Mutational analysis of a nanobody designed against a Nonomuraea cupin

The target was a cupin domain-containing protein from Nonomuraea, possibly represented here by a single domain. The site spanned several strands and their adjoining loops, mixing hydrophobic and charged side chains.

Target sequence: MNEFCGPLRLGYDAAVVSSSGLAVTEVRELPAPFKCALFTVPQGATTELDQHDVAEMWFIHHGSGTLLSDGEELAVRAGDAIHFPGRVPHQLRNTGGEPLEVFSVWWQE

Starting nanobody sequence: QVQLVESGGGLVQAGGSLRLSCAASGSTLSDYTSGWYRQAPGKQRELVAAILTTGSILYADSVKGRFTLSRDNAKNTVYLQMNSLKPEDTAVYYCNVKQGGSYWGQGTQVTVSS

Here is the predicted structure of the unmutated complex.
């Protein structure tokens, strides 16, 4: 059977929304060796400090903020791409005036 | 067929603790976002805690510092440790797995008396 049956438009699972308004929407059943999601940090919010075995990339889609990672601070803005090896701690603060939207991709190394 | 079996609910006095368990079959929990939601009478179902496929855990603000979500991948089970329970935590607690859509357990009643 031919594995390619035309381009596949993927859906999203229902968002997981914290009480602070942090929303994470994972791409449903992605047929790839990685997973991905859109997450949104509301104006004035900061994510929890996060650390995990999977490696991760962030593509900043909209807004601006401050990334705290492994003792460093880095300003981020729309158009930036950031890579985290596995186990690198990271936290994103929305220091801008708009929702901070990030497209995230992660994989097991 | 995804099946989620919840246990550990019950009646407890304020300040007490309960541990909820959700054993899954037909799904590998580490591959999907899973966790707990709750619904009190007359209210909408709300997030309590979820573990994302990154391994990251999100909590509702009302439970942070009191509840702890964990997952045992070998047992394919997700747990919710609930400490310092308050009457406002009274609700039916539902296990949830996001696998192409949401799958829900039957719910387990938690009642916290004042």
């Amino acid at each position: 059977m031919n594995e390619f049956c035309g381009p596949l438009r993927l859906g999203y699972d229902a968002a997981v929304v914290s009480s602070s308004g942090l929303a994470v929407t994972e791409v449903r059943e992605l047929p790839a060796p990685f997973k991905c999601a859109l997450f949104t940090v509301p104006q004035g919010a900061t994510t929890e400090l996060d650390q995990h075995d999977v490696a991760e990339m962030w593509f900043i889609h909209h807004g601006s903020g401050t990334l705290l990672s492994d003792g460093e601070e880095l300003a981020v803005r729309a158009g930036d791409a950031i890579h985290f090896p596995g186990r690198v701690p990271h936290q994103l603060r929305n220091t801008g005036g708009e929702p901070l939207e990030v497209f995230s991709v992660w994989w097991q190394e | 067929q995804v099946q989620l079996v919840e246990s550990g609910g019950g009646l407890v006095q304020a300040g007490g603790s309960l541990r909820l368990s959700c054993a899954a079959s037909g799904s590998t929990l580490s591959d999907y976002t899973s966790g707990w939601y709750r619904q009190a009478p007359g209210k909408q179902r709300e997030l309590v805690a979820a573990i994302l496929t990154t391994g990251s855990i999100l909590y509702a603000d009302s439970v942070k510092g009191r509840f702890t979500l964990s997952r045992d991948n070998a047992k394919n089970t997700v747990y919710l440790q609930m400490n310092s329970l308050k009457p406002e935590d009274t609700a039916v607690y539902y296990c949830n797995v996001k696998q192409g859509g949401s799958y829900w357990g039957q719910g387990t009643q938690v009642t916290v008396s004042s």

Residues are numbered sequentially along each chain, without an antibody numbering scheme. In the starting design, the binder's CDR2 lay against target V16, V24, E26, D50, H52 and W106, while CDR3 met target D13, V16 and R28. All structures and binding changes were computed, not measured in the laboratory.

Trial 1. K98->R altered a CDR3 lysine that rested against target D13 and V16. The mutation was judged neutral for predicted binding, and the starting design remained the running best. Arginine touched target D13 and A14 and hydrogen-bonded to the backbone of A14 and A15, apparently an even exchange between two long, positive side chains.

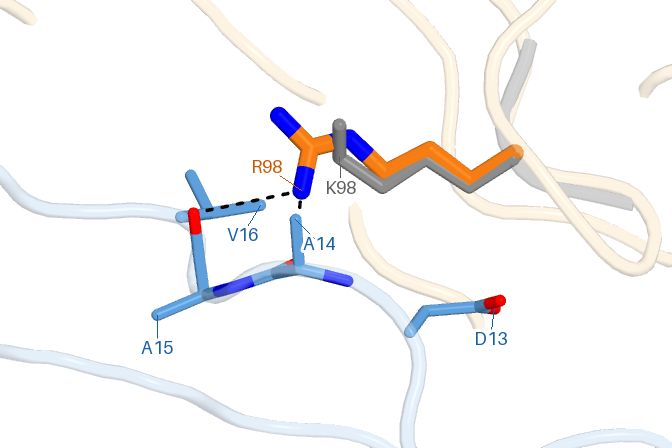
K98->R beside target D13, A14, A15 and V16, with the old side chain gray, the new one orange and target residues blue. Here and below, any dashes link polar atoms that lie close in one sampled model; a bond that most other predictions lack is treated as absent in the text.

Trial 2. L58->D replaced a CDR2 leucine in contact with target V16. Predicted binding fell sharply, and the mutation was discarded. No reliable pose emerged, plausibly because a carboxylate is costly to place beside a hydrophobic surface.

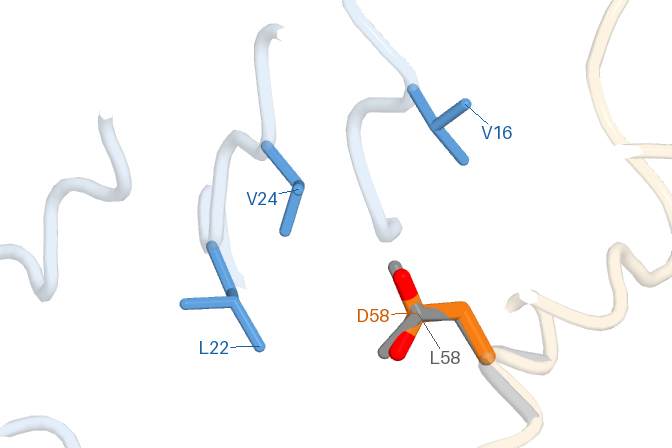
L58->D with target V16, L22 and V24.

Trial 3. G101->R added a side chain to a CDR3 glycine that only grazed target D13 and R28. When it was modeled, the complex was stabilized, and this design became the running best. Arginine itself merely brushed target A14, but binder K98 gained a hydrogen bond to the target's A15 backbone, and binder G100 one to D13. Binder T53 and L58 lost some contacts. The benefit was probably indirect, through a resettled loop or added positive charge near an acidic surface.

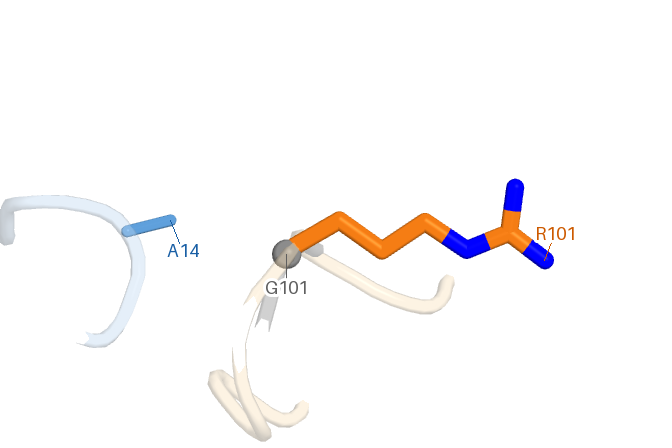
G101->R with target A14.

Trial 4. L52->N changed a CDR2 leucine seated on target V16 and V24. It rendered the binder far less potent in the prediction and was not kept. The complex could not be placed with confidence, suggesting that the two valines need a nonpolar partner, which an amide of similar size does not provide.

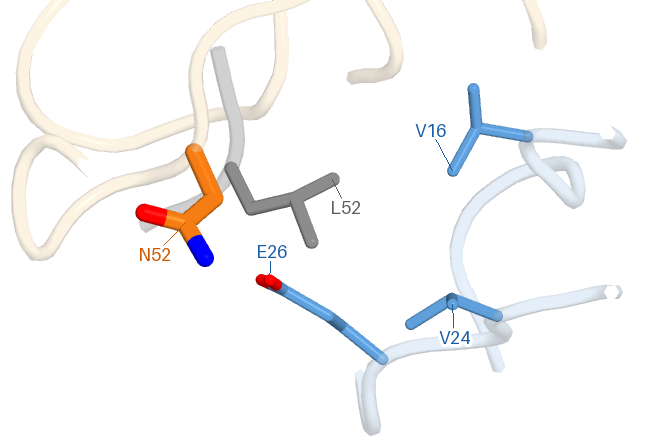
L52->N with target V16, V24 and E26.

Trial 5. S102->E modified a CDR3 serine that scarcely reached target A14. It was rated neutral for predicted binding, leaving the running best unchanged. Glutamate stayed equally peripheral. Binder K98 and G100 lost their bonds to target A15 and D13 while CDR2 gained contacts, changes that may have offset each other.

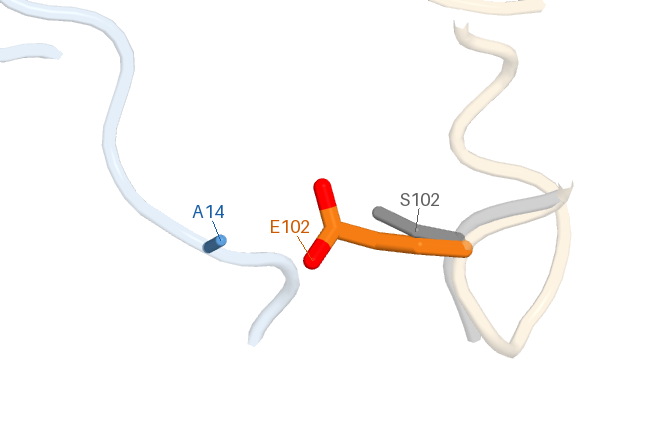
S102->E with target A14.

Trial 6. G100->E replaced a CDR3 glycine whose backbone hydrogen-bonded to target D13 and the A14 backbone. Predicted binding went down, and glycine was retained. The new residue instead bonded to target R28 through its backbone and lay against E29. Repulsion from E29 and displacement of the loop probably both contributed.

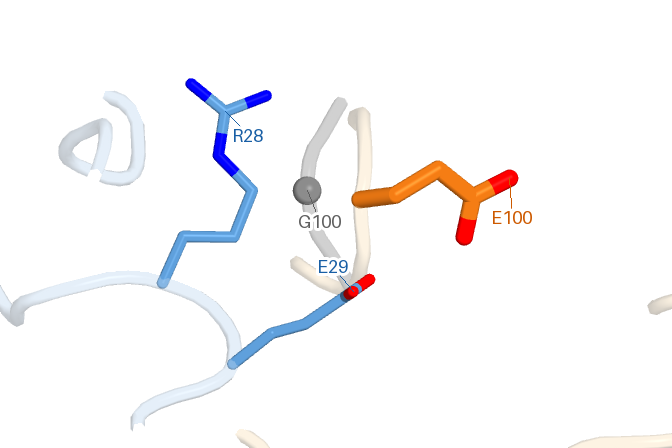
G100->E with target R28 and E29.

Trial 7. K98->D reversed the charge of a lysine that now lay along target A14, A15 and V16 and bonded to the A15 backbone. The modeled complex was destabilized, and the mutation was dropped. Aspartate sat against the like-charged target D13, and binder G100 lost its bonds to D13 and A14. A short acid seemed a poor match for this already acidic loop.

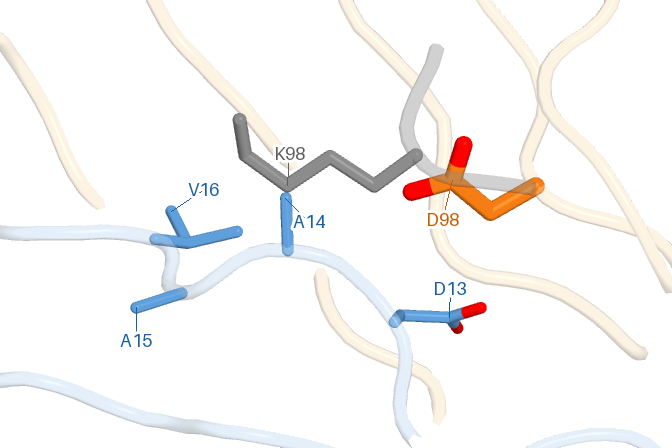
K98->D with target D13, A14, A15 and V16.

Trial 8. K98->Y put an aromatic ring in place of the same lysine along target A14 to V16. The binder was predicted to be much less potent, so lysine stayed. No credible pose was found; a rigid, uncharged ring presumably could not follow the path of the flexible lysine.

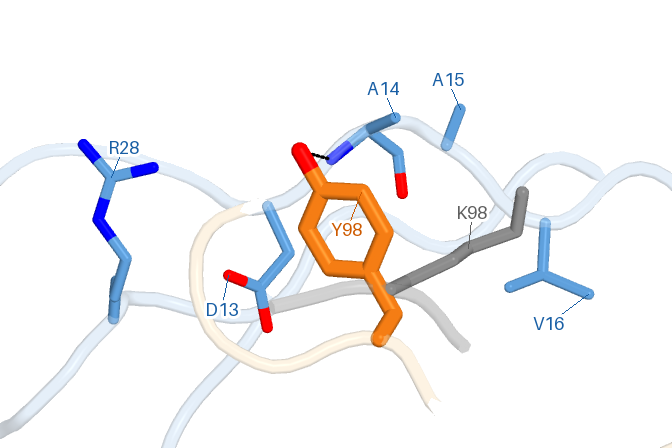
K98->Y with target D13, A14, A15, V16 and R28.

Trial 9. K98->R was revisited, now alongside binder R101 and with the lysine bonded to the target's A15 backbone. It counted as a loss for predicted binding and was not adopted. Arginine touched target D13 and A14 and bonded to the A14 backbone, while binder G100 lost its A14 bond and binder K64 its salt bridge to target E48. The contrast with trial 1 suggested that the resettled loop suited lysine specifically.

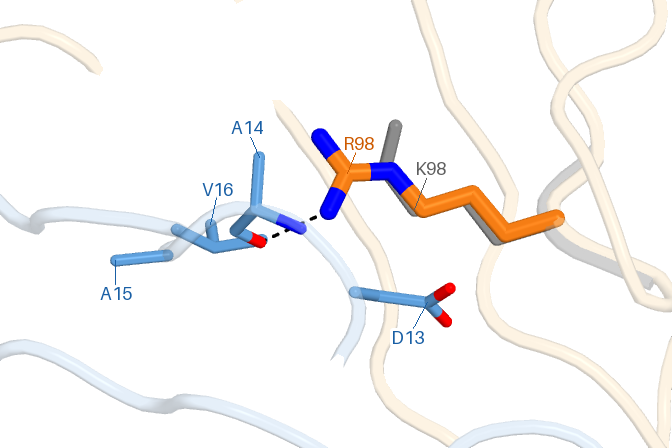
K98->R with target D13, A14, A15 and V16.

Trial 10. T54->I changed a CDR2 threonine lying against target H52 and W106. Predicted binding rose, and the mutation joined G101->R in the running best. Isoleucine kept both contacts and also reached target V54 and E56, while binder L47 met target S18. The larger side chain probably filled this recess more completely.

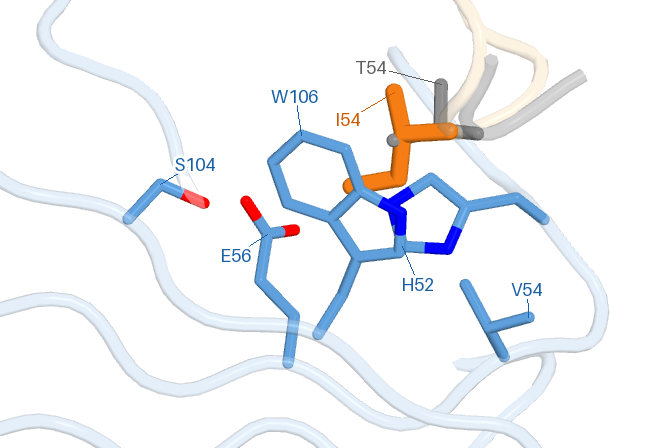
T54->I with target H52, V54, E56, S104 and W106.

Trial 11. K98->W introduced the bulkiest side chain where lysine ran along target A14 to V16. In the model the complex was severely destabilized, and the mutation was rejected. As with tyrosine, there was no dependable pose, consistent with a position unsuited to rings.

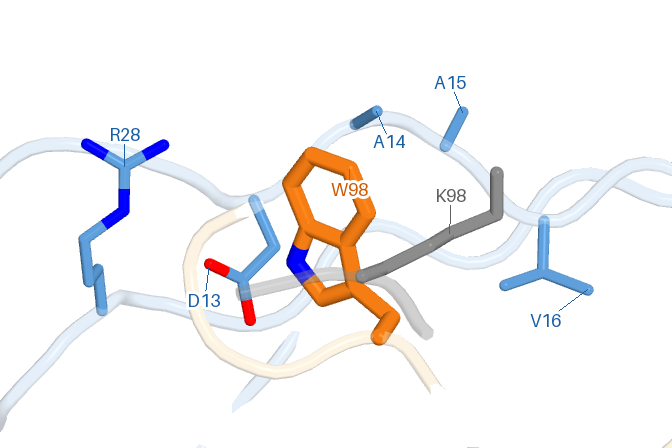
K98->W with target D13, A14, A15, V16 and R28.

Trial 12. A50->M lengthened a CDR2 alanine in marginal contact with target V16. It left predicted potency about the same and was not carried forward. Methionine did settle against V16, but binder L47 lost its contact with target S18, so the extra bulk seemed to bring no net gain.

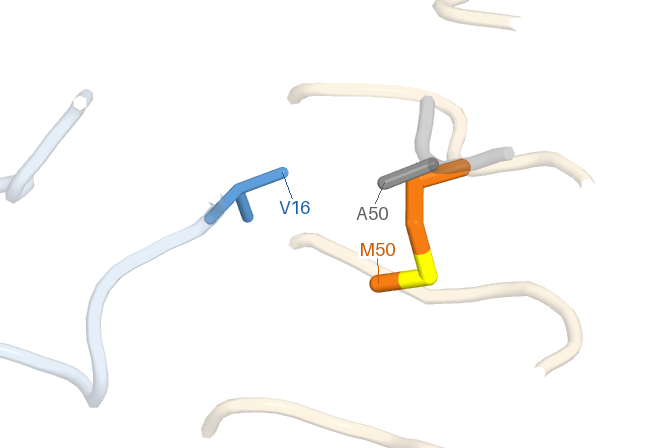
A50->M with target V16.

Trial 13. K98->H substituted a smaller ring for the lysine spanning target A14 to V16. This was a heavy loss for predicted binding, and the running best stood. Histidine only skimmed target D13 to V16, and the bond from binder G100 to target A14 disappeared. Being short and mostly uncharged, it probably supplied neither lysine's reach nor its charge.

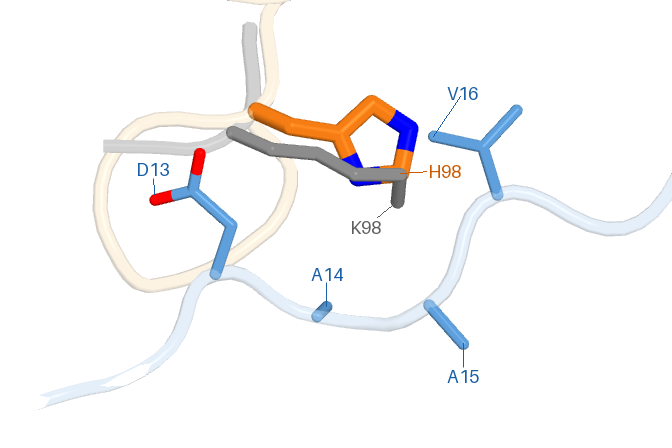
K98->H with target D13, A14, A15 and V16.

Trial 14. I54->K placed a charge where isoleucine touched target H52, V54, E56 and W106. Predicted binding went up, making this the running best. Lysine formed salt bridges with target D50 and E56 while remaining against H52 and W106. Binder L58 also met target E48, although binder K64 lost its salt bridge there. Lysine likely suited both sides of the recess, its hydrocarbon stem facing the rings and its amine the acids.

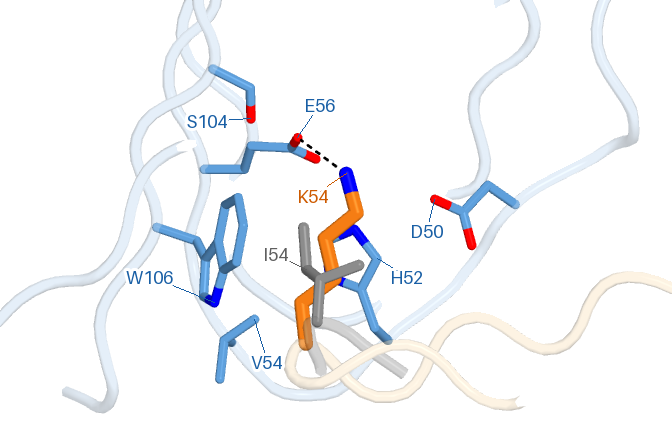
I54->K with target D50, H52, V54, E56, S104 and W106.

Trial 15. Q99->K altered a CDR3 glutamine at the fringe of target D13 and R28. The modeled complex was strongly destabilized, so glutamine was kept. Lysine hardly reached D13, and binder K54 lost its salt bridge to target D50. The local contacts did not explain so large a drop, but added positive charge was evidently not helpful everywhere in CDR3.

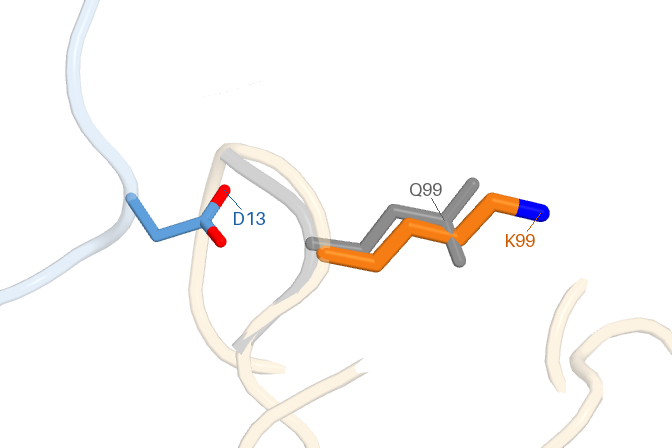
Q99->K with target D13.

Trial 16. G100->W enlarged the glycine whose backbone bonded to target D13 and A14. It rendered the binder far less potent in the prediction and was set aside. Tryptophan leaned on target R28, the A14 bond passed to binder Q99, and the bridge from binder K54 to target D50 was lost. Together with trial 6, this suggested that a side chain here pushes the loop out of position.

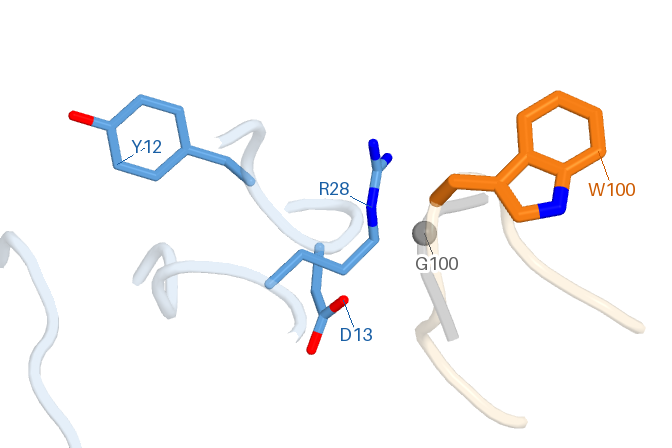
G100->W with target Y12, D13 and R28.

Trial 17. S102->D placed a short acid at the serine just within reach of target A14. It was judged neutral for predicted binding and was not retained. Aspartate, like glutamate earlier, only brushed A14, implying that the position lay largely outside the interface.

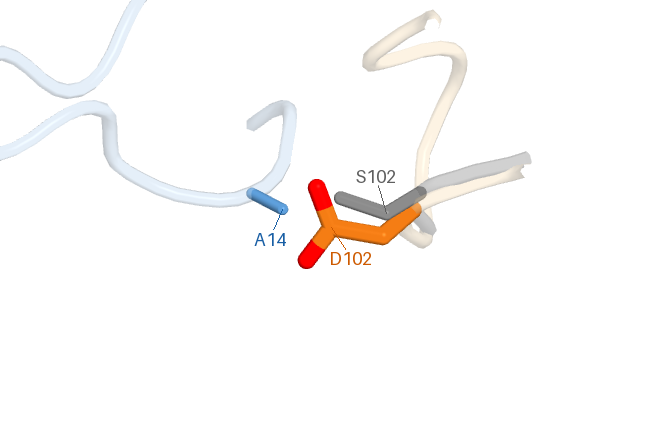
S102->D with target A14.

The best design overall was that of trial 14, which carried T54->K + G101->R relative to the start. Its predicted binding was far better than that of the starting design, and its interface was modeled with confidence.

Final nanobody sequence: QVQLVESGGGLVQAGGSLRLSCAASGSTLSDYTSGWYRQAPGKQRELVAAILTKGSILYADSVKGRFTLSRDNAKNTVYLQMNSLKPEDTAVYYCNVKQGRSYWGQGTQVTVSS

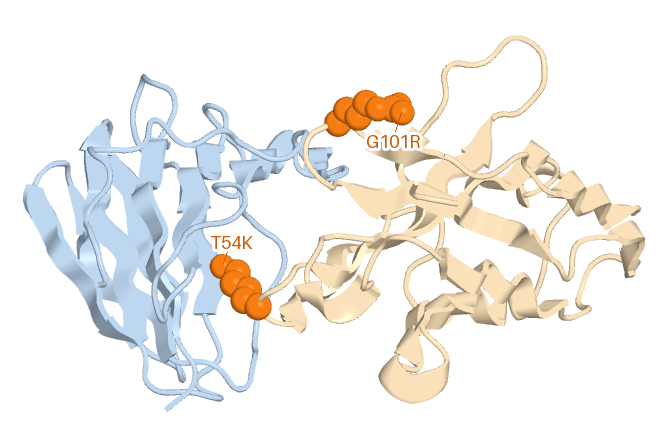
The whole final complex, with the target pale blue, the binder pale orange and side chains that differ from the start as orange spheres.

The predictions favored a binder that engaged three parts of this target. The hydrophobic surface at target V16 and V24 called for a nonpolar side chain, leucine at binder position 52, with leucine also preferred to aspartate at 58. The recess formed by target D50, H52, E56 and W106 favored a long, positive side chain at binder 54, where lysine surpassed isoleucine, which surpassed threonine. The target loop from D13 to A15 was best met by binder K98 and G100, supported by R101. Hydrogen bonds from binder D31, T53, S56 and D61 to target K35, E26, D50 and S19, respectively, completed the interface but were not tested by mutation.

Methionine at binder 50 and acids at 102 made little predicted difference. The changes to avoid were a polar amide at 52, an acid at 58, lysine at 99, acidic or bulky side chains at 100, and rings or an acid at 98, where even arginine fell short once R101 was present.